Researcher: A tryptophan on an exposed strand marks this site on a bacterial adenine-specific DNA-methyltransferase.

The target sequence is MKHSFARKLRREQTDVERKLWYALRDRRFQGFKFRRQQPVGTYIVDFVCFDAKLIIELDGGQHGDDAHLVYDGARSERLKADGFRVLRFWNYEVIENFDGVLEGIERVLPQTCKT

The starting antibody Fv is VH: EVQLVESGGGLVQPGGSLRLSCAASGFTLSHNGMNWVRQAPGKGLEWVGEIKQKQLGSTTHYAESVKGRFTISRDDSKNSLYLQMNSLKTEDTAVYYCARLNRNDGDYVSVGSKFDPWGQGTTVTVSS VL: DIVMTQTPLSLSVTPGQPASISCKSSQSLVTSNGFNLLNWVLQKPGQSPQRLIYEAKYRSSGVPDRFSGSGSGTDFTLKISRVEAEDVGVYYCMQLLGLPTFGQGTKLEIK

Backbone model:
Amino acid sequence: MKHSFARKLRREQTDVERKLWYALRDRRFQGFKFRRQQPVGTYIVDFVCFDAKLIIELDGGQHGDDAHLVYDGARSERLKADGFRVLRFWNYEVIENFDGVLEGIERVLPQTCKT
Amino acid sequence: EVQLVESGGGLVQPGGSLRLSCAASGFTLSHNGMNWVRQAPGKGLEWVGEIKQKQLGSTTHYAESVKGRFTISRDDSKNSLYLQMNSLKTEDTAVYYCARLNRNDGDYVSVGSKFDPWGQGTTVTVSS
Amino acid sequence: DIVMTQTPLSLSVTPGQPASISCKSSQSLVTSNGFNLLNWVLQKPGQSPQRLIYEAKYRSSGVPDRFSGSGSGTDFTLKISRVEAEDVGVYYCMQLLGLPTFGQGTKLEIK
Repeated sequence: MKHSFARKLRREQTDVERKLWYALRDRRFQGFKFRRQQPVGTYIVDFVCFDAKLIIELDGGQHGDDAHLVYDGARSERLKADGFRVLRFWNYEVIENFDGVLEGIERVLPQTCKT
Repeated sequence: EVQLVESGGGLVQPGGSLRLSCAASGFTLSHNGMNWVRQAPGKGLEWVGEIKQKQLGSTTHYAESVKGRFTISRDDSKNSLYLQMNSLKTEDTAVYYCARLNRNDGDYVSVGSKFDPWGQGTTVTVSS
Repeated sequence: DIVMTQTPLSLSVTPGQPASISCKSSQSLVTSNGFNLLNWVLQKPGQSPQRLIYEAKYRSSGVPDRFSGSGSGTDFTLKISRVEAEDVGVYYCMQLLGLPTFGQGTKLEIK
């Protein structure tokens, strides 16, 4: 039985998203409530913390298409106009440097008292 | 263990050519921004140029002082970075370092933008 | 090109005393995401440069907590709370917002 290349890529993307979700879920990351696959405006975002106005997006390693980059830029600008900060990470960064991804998220989260 | 090892330095006459190599281990070179930085004797650090990650199109940029004379390339099968230096001048005399740098690019956040690791350097002397 | 200006260019410090190095950029180094793309590296005598501080204030792995970075926008400072003999070398700031550029360097010596 032969698996399609497209199914393999989707599984790898899902595994990467699951890895980050496991660190963010259930307020595990500094007590912030993250949600995944959430509608924000007209978009479905990979992760969002509404209290921090933070959106996190994960992109595949083959993303070098200029037309796709222009589309992603317009999406980011619309979300920012709604008051969100947008962070993007490459999937291979989640795989190869997960601690760095978590540091990047930590640096933009509010540091004020949570009690 | 993440390492960069430069080689190919030496003595060359003005107008000559030289190719430097940088072998990477412990990480996939094509997933990372790679850079050359040089230091002339008794002087400070000077950025020479970059080649961006493969997923960013492997685009190259150069300092004005070397543009048109130096070319950065990458061989993914050998996990190696190269600096081809042509029309060398005496002011190109320096220790040449390769270093990894994943710069933030638009909304893309790279892992704490910093040069890390650095190679040990290779010396180029341009003298008649 | 973004010009980076360090002061002082040379610094002599009695062991155990603090040190402070200033770095100013010709334009703001803040990204739209709020990151200050200013790094500090140390080059010890006879060695290649090594990472010290990234994004203005975060210590790289293995860097002692006597090193601290601060500042935002165009004005940045590296502080060493108590200078030790192993801290001797040349300190560079650099910006990573545009094509990388370095400050002139600050040579730290023990007196």

How do they meet?

Modeller: Heavy Gln55, Leu56 and Tyr108 surround that tryptophan, target Trp90, while the light chain covers target Arg107. All structures and binding effects here are computed, not measured. Numbering is sequential along each chain; antibody residues are marked heavy or light, and the rest are the target's.

Researcher: What happens to binding with heavy Q55I, Y108Q and V111T?

Modeller: It is predicted to drop, so the start remains our reference, the best design so far. There, heavy Tyr108 hydrogen-bonds to Asp59 and lies against Arg88 and Trp90, heavy Gln55 meets Trp90 and Tyr92, and heavy Val111 meets Asn97 and Gly100. The mutant cannot be placed reliably, and no single change can be blamed.

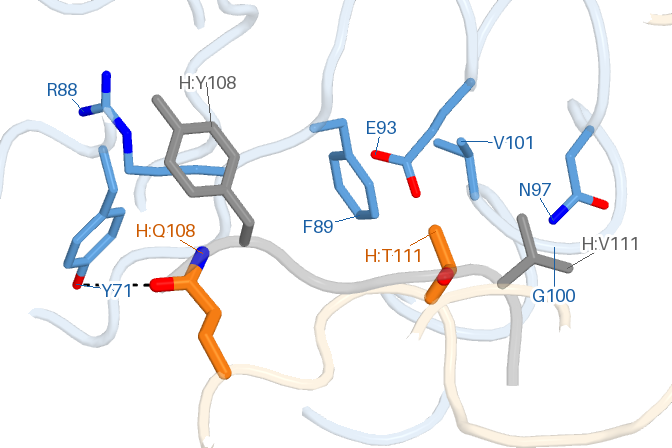
Heavy V111T and Y108Q near target Arg88, Phe89 and Asn97, with old side chains gray, new ones orange and target residues blue. Here and below, any dashes link polar atoms that lie close in one sampled model; only those that persist from model to model count as bonds in the text.

Researcher: Is the light F35M, Y54G and E55A mutant going to bind worse?

Modeller: No, about equally in the predictions, and the reference stays. Light Met35 keeps the phenylalanine's contacts with Arg107 and Val108. Light Tyr54's hydrogen bond to Glu103 disappears, and light Ala55 touches Arg107 without the glutamate's salt bridge, suggesting those polar links add little.

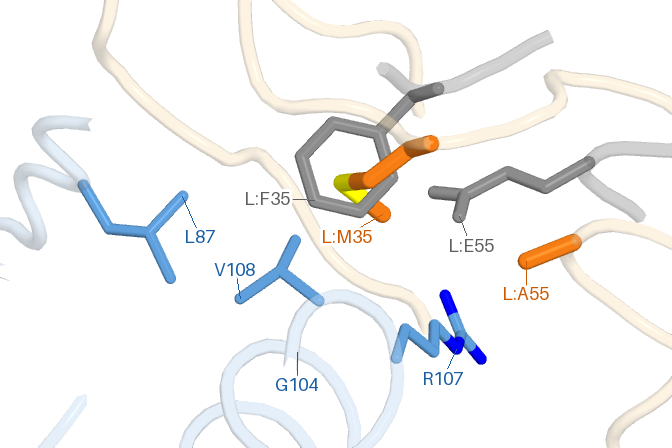
Light F35M and E55A beside target Arg107 and Val108.

Researcher: Compared with the reference, do heavy Y108S and light F35I improve binding?

Modeller: No, predicted binding declines. Serine probably cannot fill heavy Tyr108's place against Arg88 and Trp90, but light Phe35's ring beside Arg107 also goes, and no dependable structure shows the new contacts.

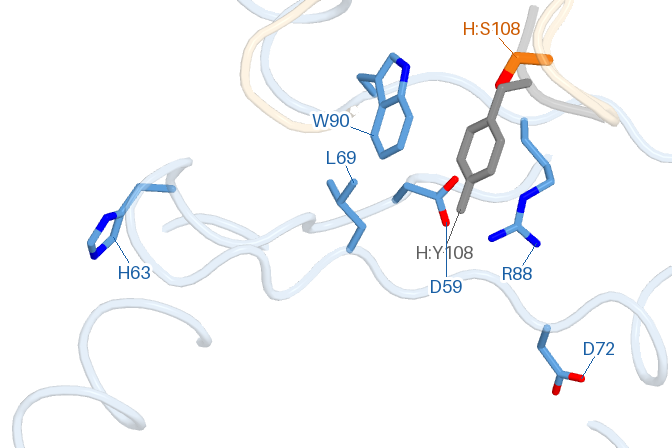
Heavy Y108S among target Asp59, Arg88 and Trp90.

Researcher: Would swapping the reference for the heavy V111W and G112Q mutant improve our hit?

Modeller: Yes, a predicted improvement, making it the reference. Heavy Trp111 stays against Asn97, leaves Gly100, and hydrogen-bonds to Glu93 and, through backbone, Arg107. Heavy Gln112 hydrogen-bonds to Glu103, where glycine only grazed Arg107. Either change could be responsible.

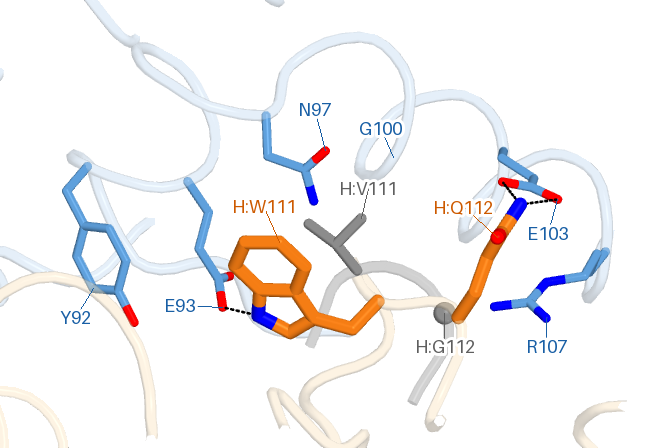
Heavy V111W and G112Q with target Glu93, Asn97, Glu103 and Arg107.

Researcher: Would you expect light Y54M and Y58P to help engagement?

Modeller: No, modelled engagement seems unaffected, so neither is kept. Light Met54 loses the hydrogen bond to Glu103, which again looks dispensable, while light Pro58 rests on Arg107 as tyrosine did.

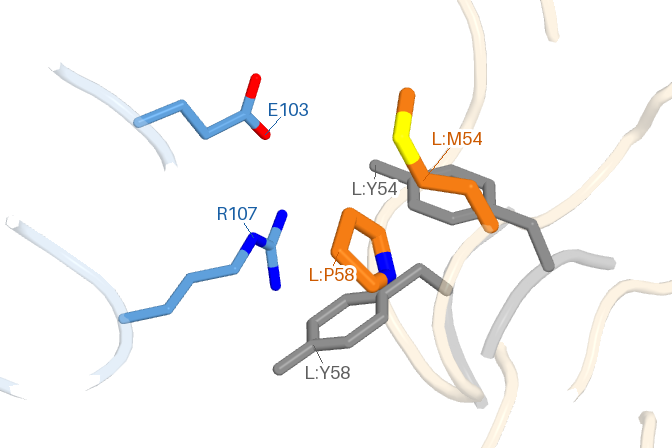
Light Y58P and Y54M near target Glu103 and Arg107.

Researcher: Say whether heavy Y108N with W111M hurts or helps.

Modeller: It hurts predicted binding. Heavy Asn108 retains the Asp59 hydrogen bond and touches Arg88 and Trp90, but loses packing against Asp59 and Phe89. Heavy Met111 settles against Phe89, Gly100, Val101 and Gly104, while heavy Val109 loses Phe89. The missing tyrosine ring may matter, though its effect is not isolated.

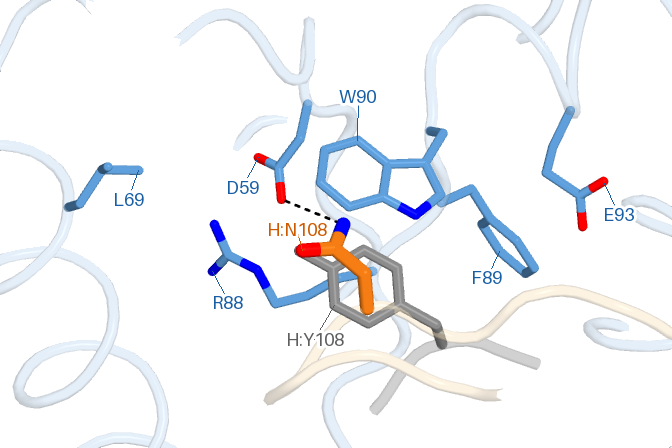
Heavy Y108N with target Asp59, Arg88, Phe89 and Trp90.

Researcher: What happens with heavy Y108E and light F35W?

Modeller: Binding is expected to fall, and no reliable pose emerges. Glutamate would put a negative charge near Asp59, heavy Tyr108's hydrogen-bond partner, which plausibly repels it. The bulkier light Trp35 might also crowd Arg107 and Val108.

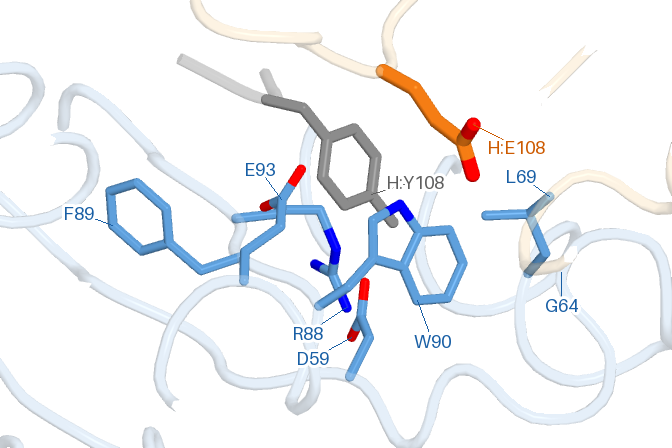
Heavy Y108E, laid onto the earlier design's pose, near target Asp59, Arg88 and Trp90.

Researcher: Will heavy Q55P and W111V with light Q58 replacing tyrosine, Y58Q, bind worse?

Modeller: No, better by prediction, and this becomes the reference. Heavy Pro55 trades a hydrogen bond to Tyr92 for packing across Gly61, Trp90 and Tyr92. Heavy Val111 gives up tryptophan's hydrogen bonds but adds Phe89, Gly100 and Val101, while light Gln58 keeps Arg107. Compact nonpolar side chains may fit these surfaces more snugly.

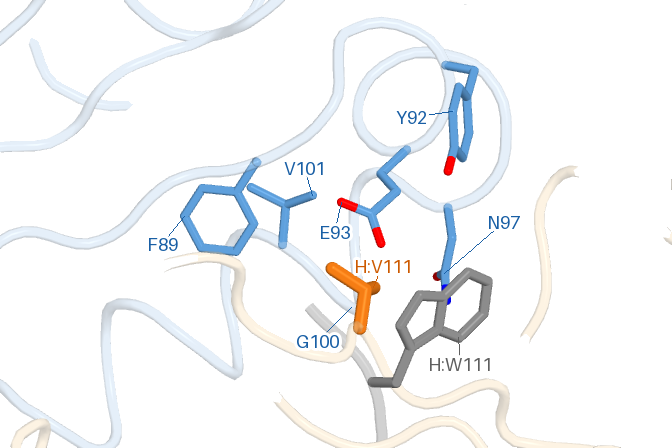
Heavy W111V among target Phe89, Glu93, Asn97, Gly100 and Val101.

Researcher: Against that reference, do heavy P55Q and L56G with light Q58Y improve binding?

Modeller: No, computed binding is on a par, so the reference holds. Heavy Gln55 loses Gly61, heavy Gly56 scarcely reaches the Trp90 that leucine covered, and light Tyr58 stays on Arg107. Contacts gained elsewhere, heavy His31 with Glu96 and light Phe35 with Arg107, may compensate.

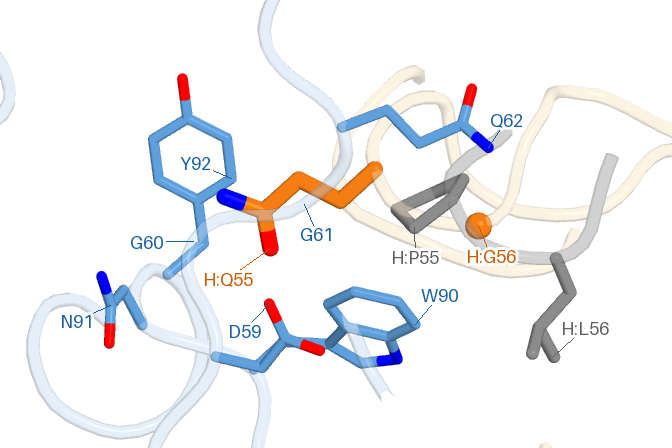
Heavy P55Q and L56G beside target Gly61, Trp90 and Tyr92.

Researcher: Would adopting heavy G33N and K54R improve our hit?

Modeller: Yes, a computed improvement, and both are carried forward. Neither new residue touches the target consistently, and the old heavy Lys54 only brushed Gln62. Heavy His31 gains packing against Glu96, and light Glu55 against Arg107, but the contacts offer no direct explanation.

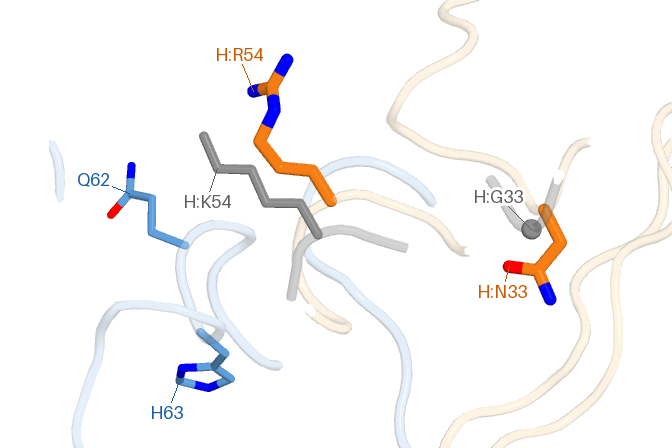
Heavy K54R and G33N with target Gln62 and His63.

Researcher: Would you expect heavy Y108P and light N33T to help?

Modeller: No, they are predicted to hinder engagement severely, leaving no trustworthy pose. Proline cannot reproduce heavy Tyr108's hydrogen bonds to Asp59 and Asp72, and may distort its neighbours' backbone pairing with Arg88. Light Asn33's hydrogen bond to the Val86 backbone is also at risk.

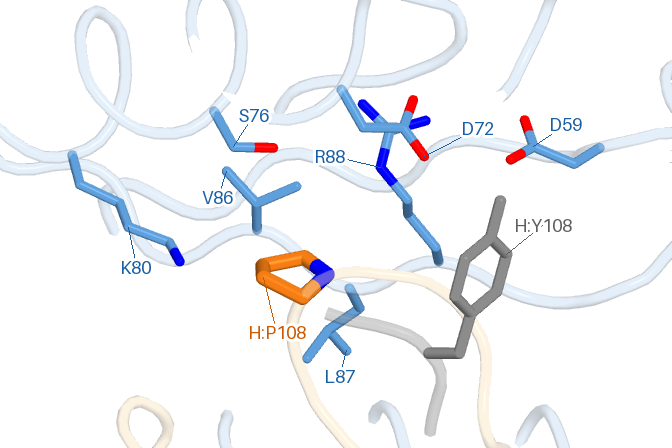
Heavy Y108P, laid onto the earlier design's pose, near target Asp59, Asp72 and Arg88.

Researcher: Do heavy H31N, P55F and S113Y hurt or help?

Modeller: They hurt in the model. Heavy Asn31 still engages Tyr92 and Glu96, heavy Phe55 keeps proline's packing partners, and heavy Tyr113 leans on Asn97, which serine only skimmed. However, heavy position 55 loses a backbone hydrogen bond with Gly64, and light Glu55 loses packing against Arg107. Extra bulk may disturb the fit.

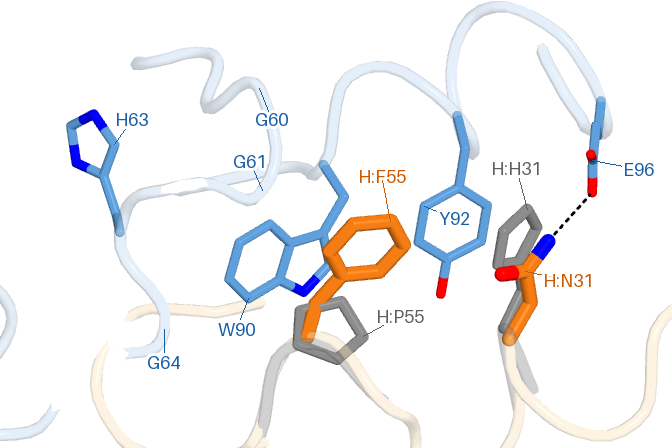
Heavy P55F and H31N near target Gly64, Trp90, Tyr92 and Glu96.

Researcher: What happens to binding with light N36Q, L37Q and Q58Y?

Modeller: It is predicted to rise, giving a new reference. Light positions 36 and 37 make no lasting target contact before or after. Light Tyr58 replaces glutamine against Arg107, and light Phe35 gains contact there. Aromatic rings suit arginine's flat charged group, but Q58Y also appeared in a neutral mutant, so the cause is uncertain.

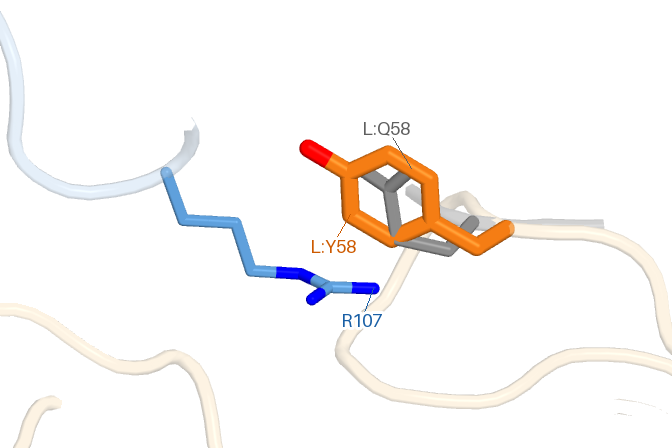
Light Q58Y beside target Arg107.

Researcher: Is the heavy Q53P, R54K and N102Q mutant going to bind worse?

Modeller: No, about equally as modelled, and the reference stays. The pose shifts, and heavy position 102, previously out of contact, hydrogen-bonds to Glu96 and Asn97. Meanwhile heavy Pro53 forfeits hydrogen bonds to Trp90 and Tyr92, heavy Lys54 leaves Gly64, and heavy His31 loses Tyr92 and Glu96. Gains and losses may cancel.

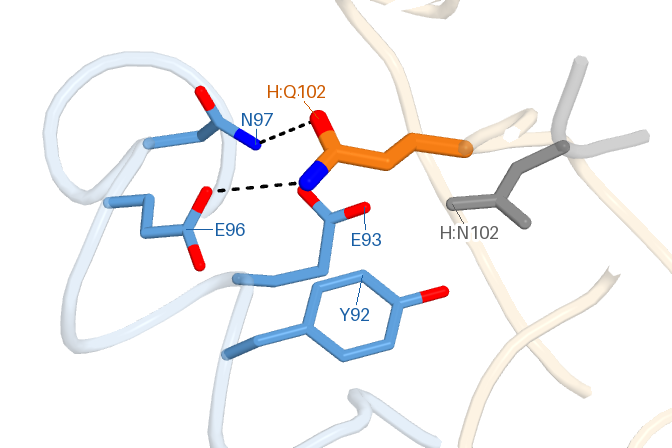
Heavy N102Q, with the old binder laid onto the new pose, near target Tyr92, Glu96 and Asn97.

Researcher: Do heavy T28K and P55Q with light L99P improve on the reference?

Modeller: No, predicted binding is level. Heavy Gln55 keeps proline's packing partners and adds a hydrogen bond to the Gln62 backbone. Heavy position 28 still only grazes Glu96, and light position 99 still lacks a stable contact.

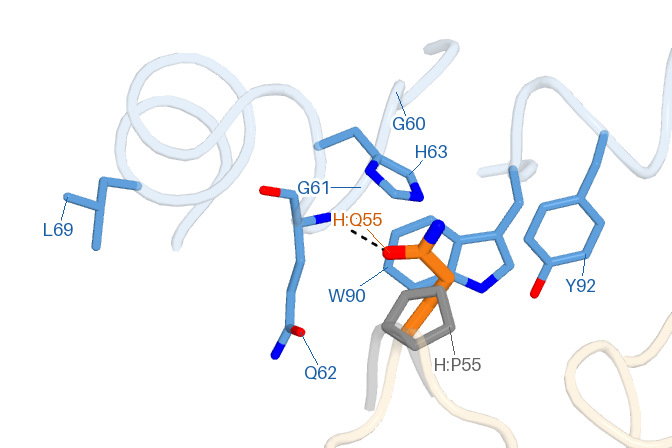
Heavy P55Q with target Gly61, Gln62, Trp90 and Tyr92.

Researcher: Which design comes out best overall?

Modeller: The one carrying heavy G33N, K54R, Q55P and G112Q with light N36Q and L37Q. It is predicted to bind far better than the start, with a confidently modelled interface.

Its sequence is VH: EVQLVESGGGLVQPGGSLRLSCAASGFTLSHNNMNWVRQAPGKGLEWVGEIKQRPLGSTTHYAESVKGRFTISRDDSKNSLYLQMNSLKTEDTAVYYCARLNRNDGDYVSVQSKFDPWGQGTTVTVSS VL: DIVMTQTPLSLSVTPGQPASISCKSSQSLVTSNGFQQLNWVLQKPGQSPQRLIYEAKYRSSGVPDRFSGSGSGTDFTLKISRVEAEDVGVYYCMQLLGLPTFGQGTKLEIK

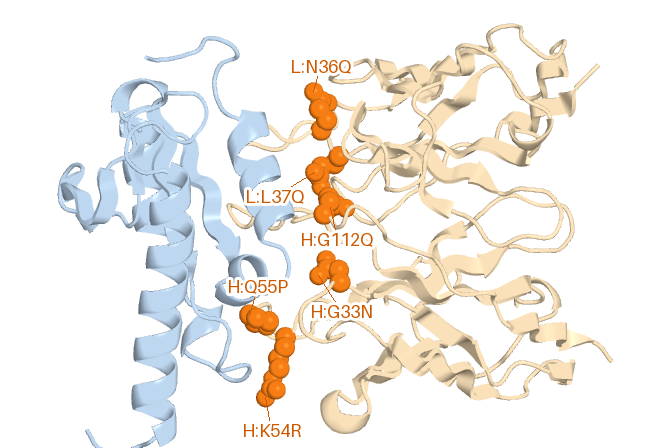
The whole final complex, with the target pale blue, the binder pale orange and side chains that differ from the start as orange spheres.

Researcher: What does this target want from a binder?

Modeller: The predictions favor a heavy-chain loop paired with the target strand at Arg88. Heavy Asp107 supplies negative charge for Lys80 and Arg88, heavy Val109 covers Leu87 and Phe89, and heavy Tyr108 offers a ring to Trp90 and a hydrogen bond to Asp59.

Around that core, the favored combination has compact heavy Pro55 and Val111, polar heavy Gln112, and aromatic light Phe35 and Tyr58 against Arg107, although these positions tolerate some alternatives. Be wary of added bulk at heavy 55 and 113. Above all, avoid replacing heavy Tyr108: every mutant lacking it fares worse, always alongside other changes, and the one with proline there suffers most.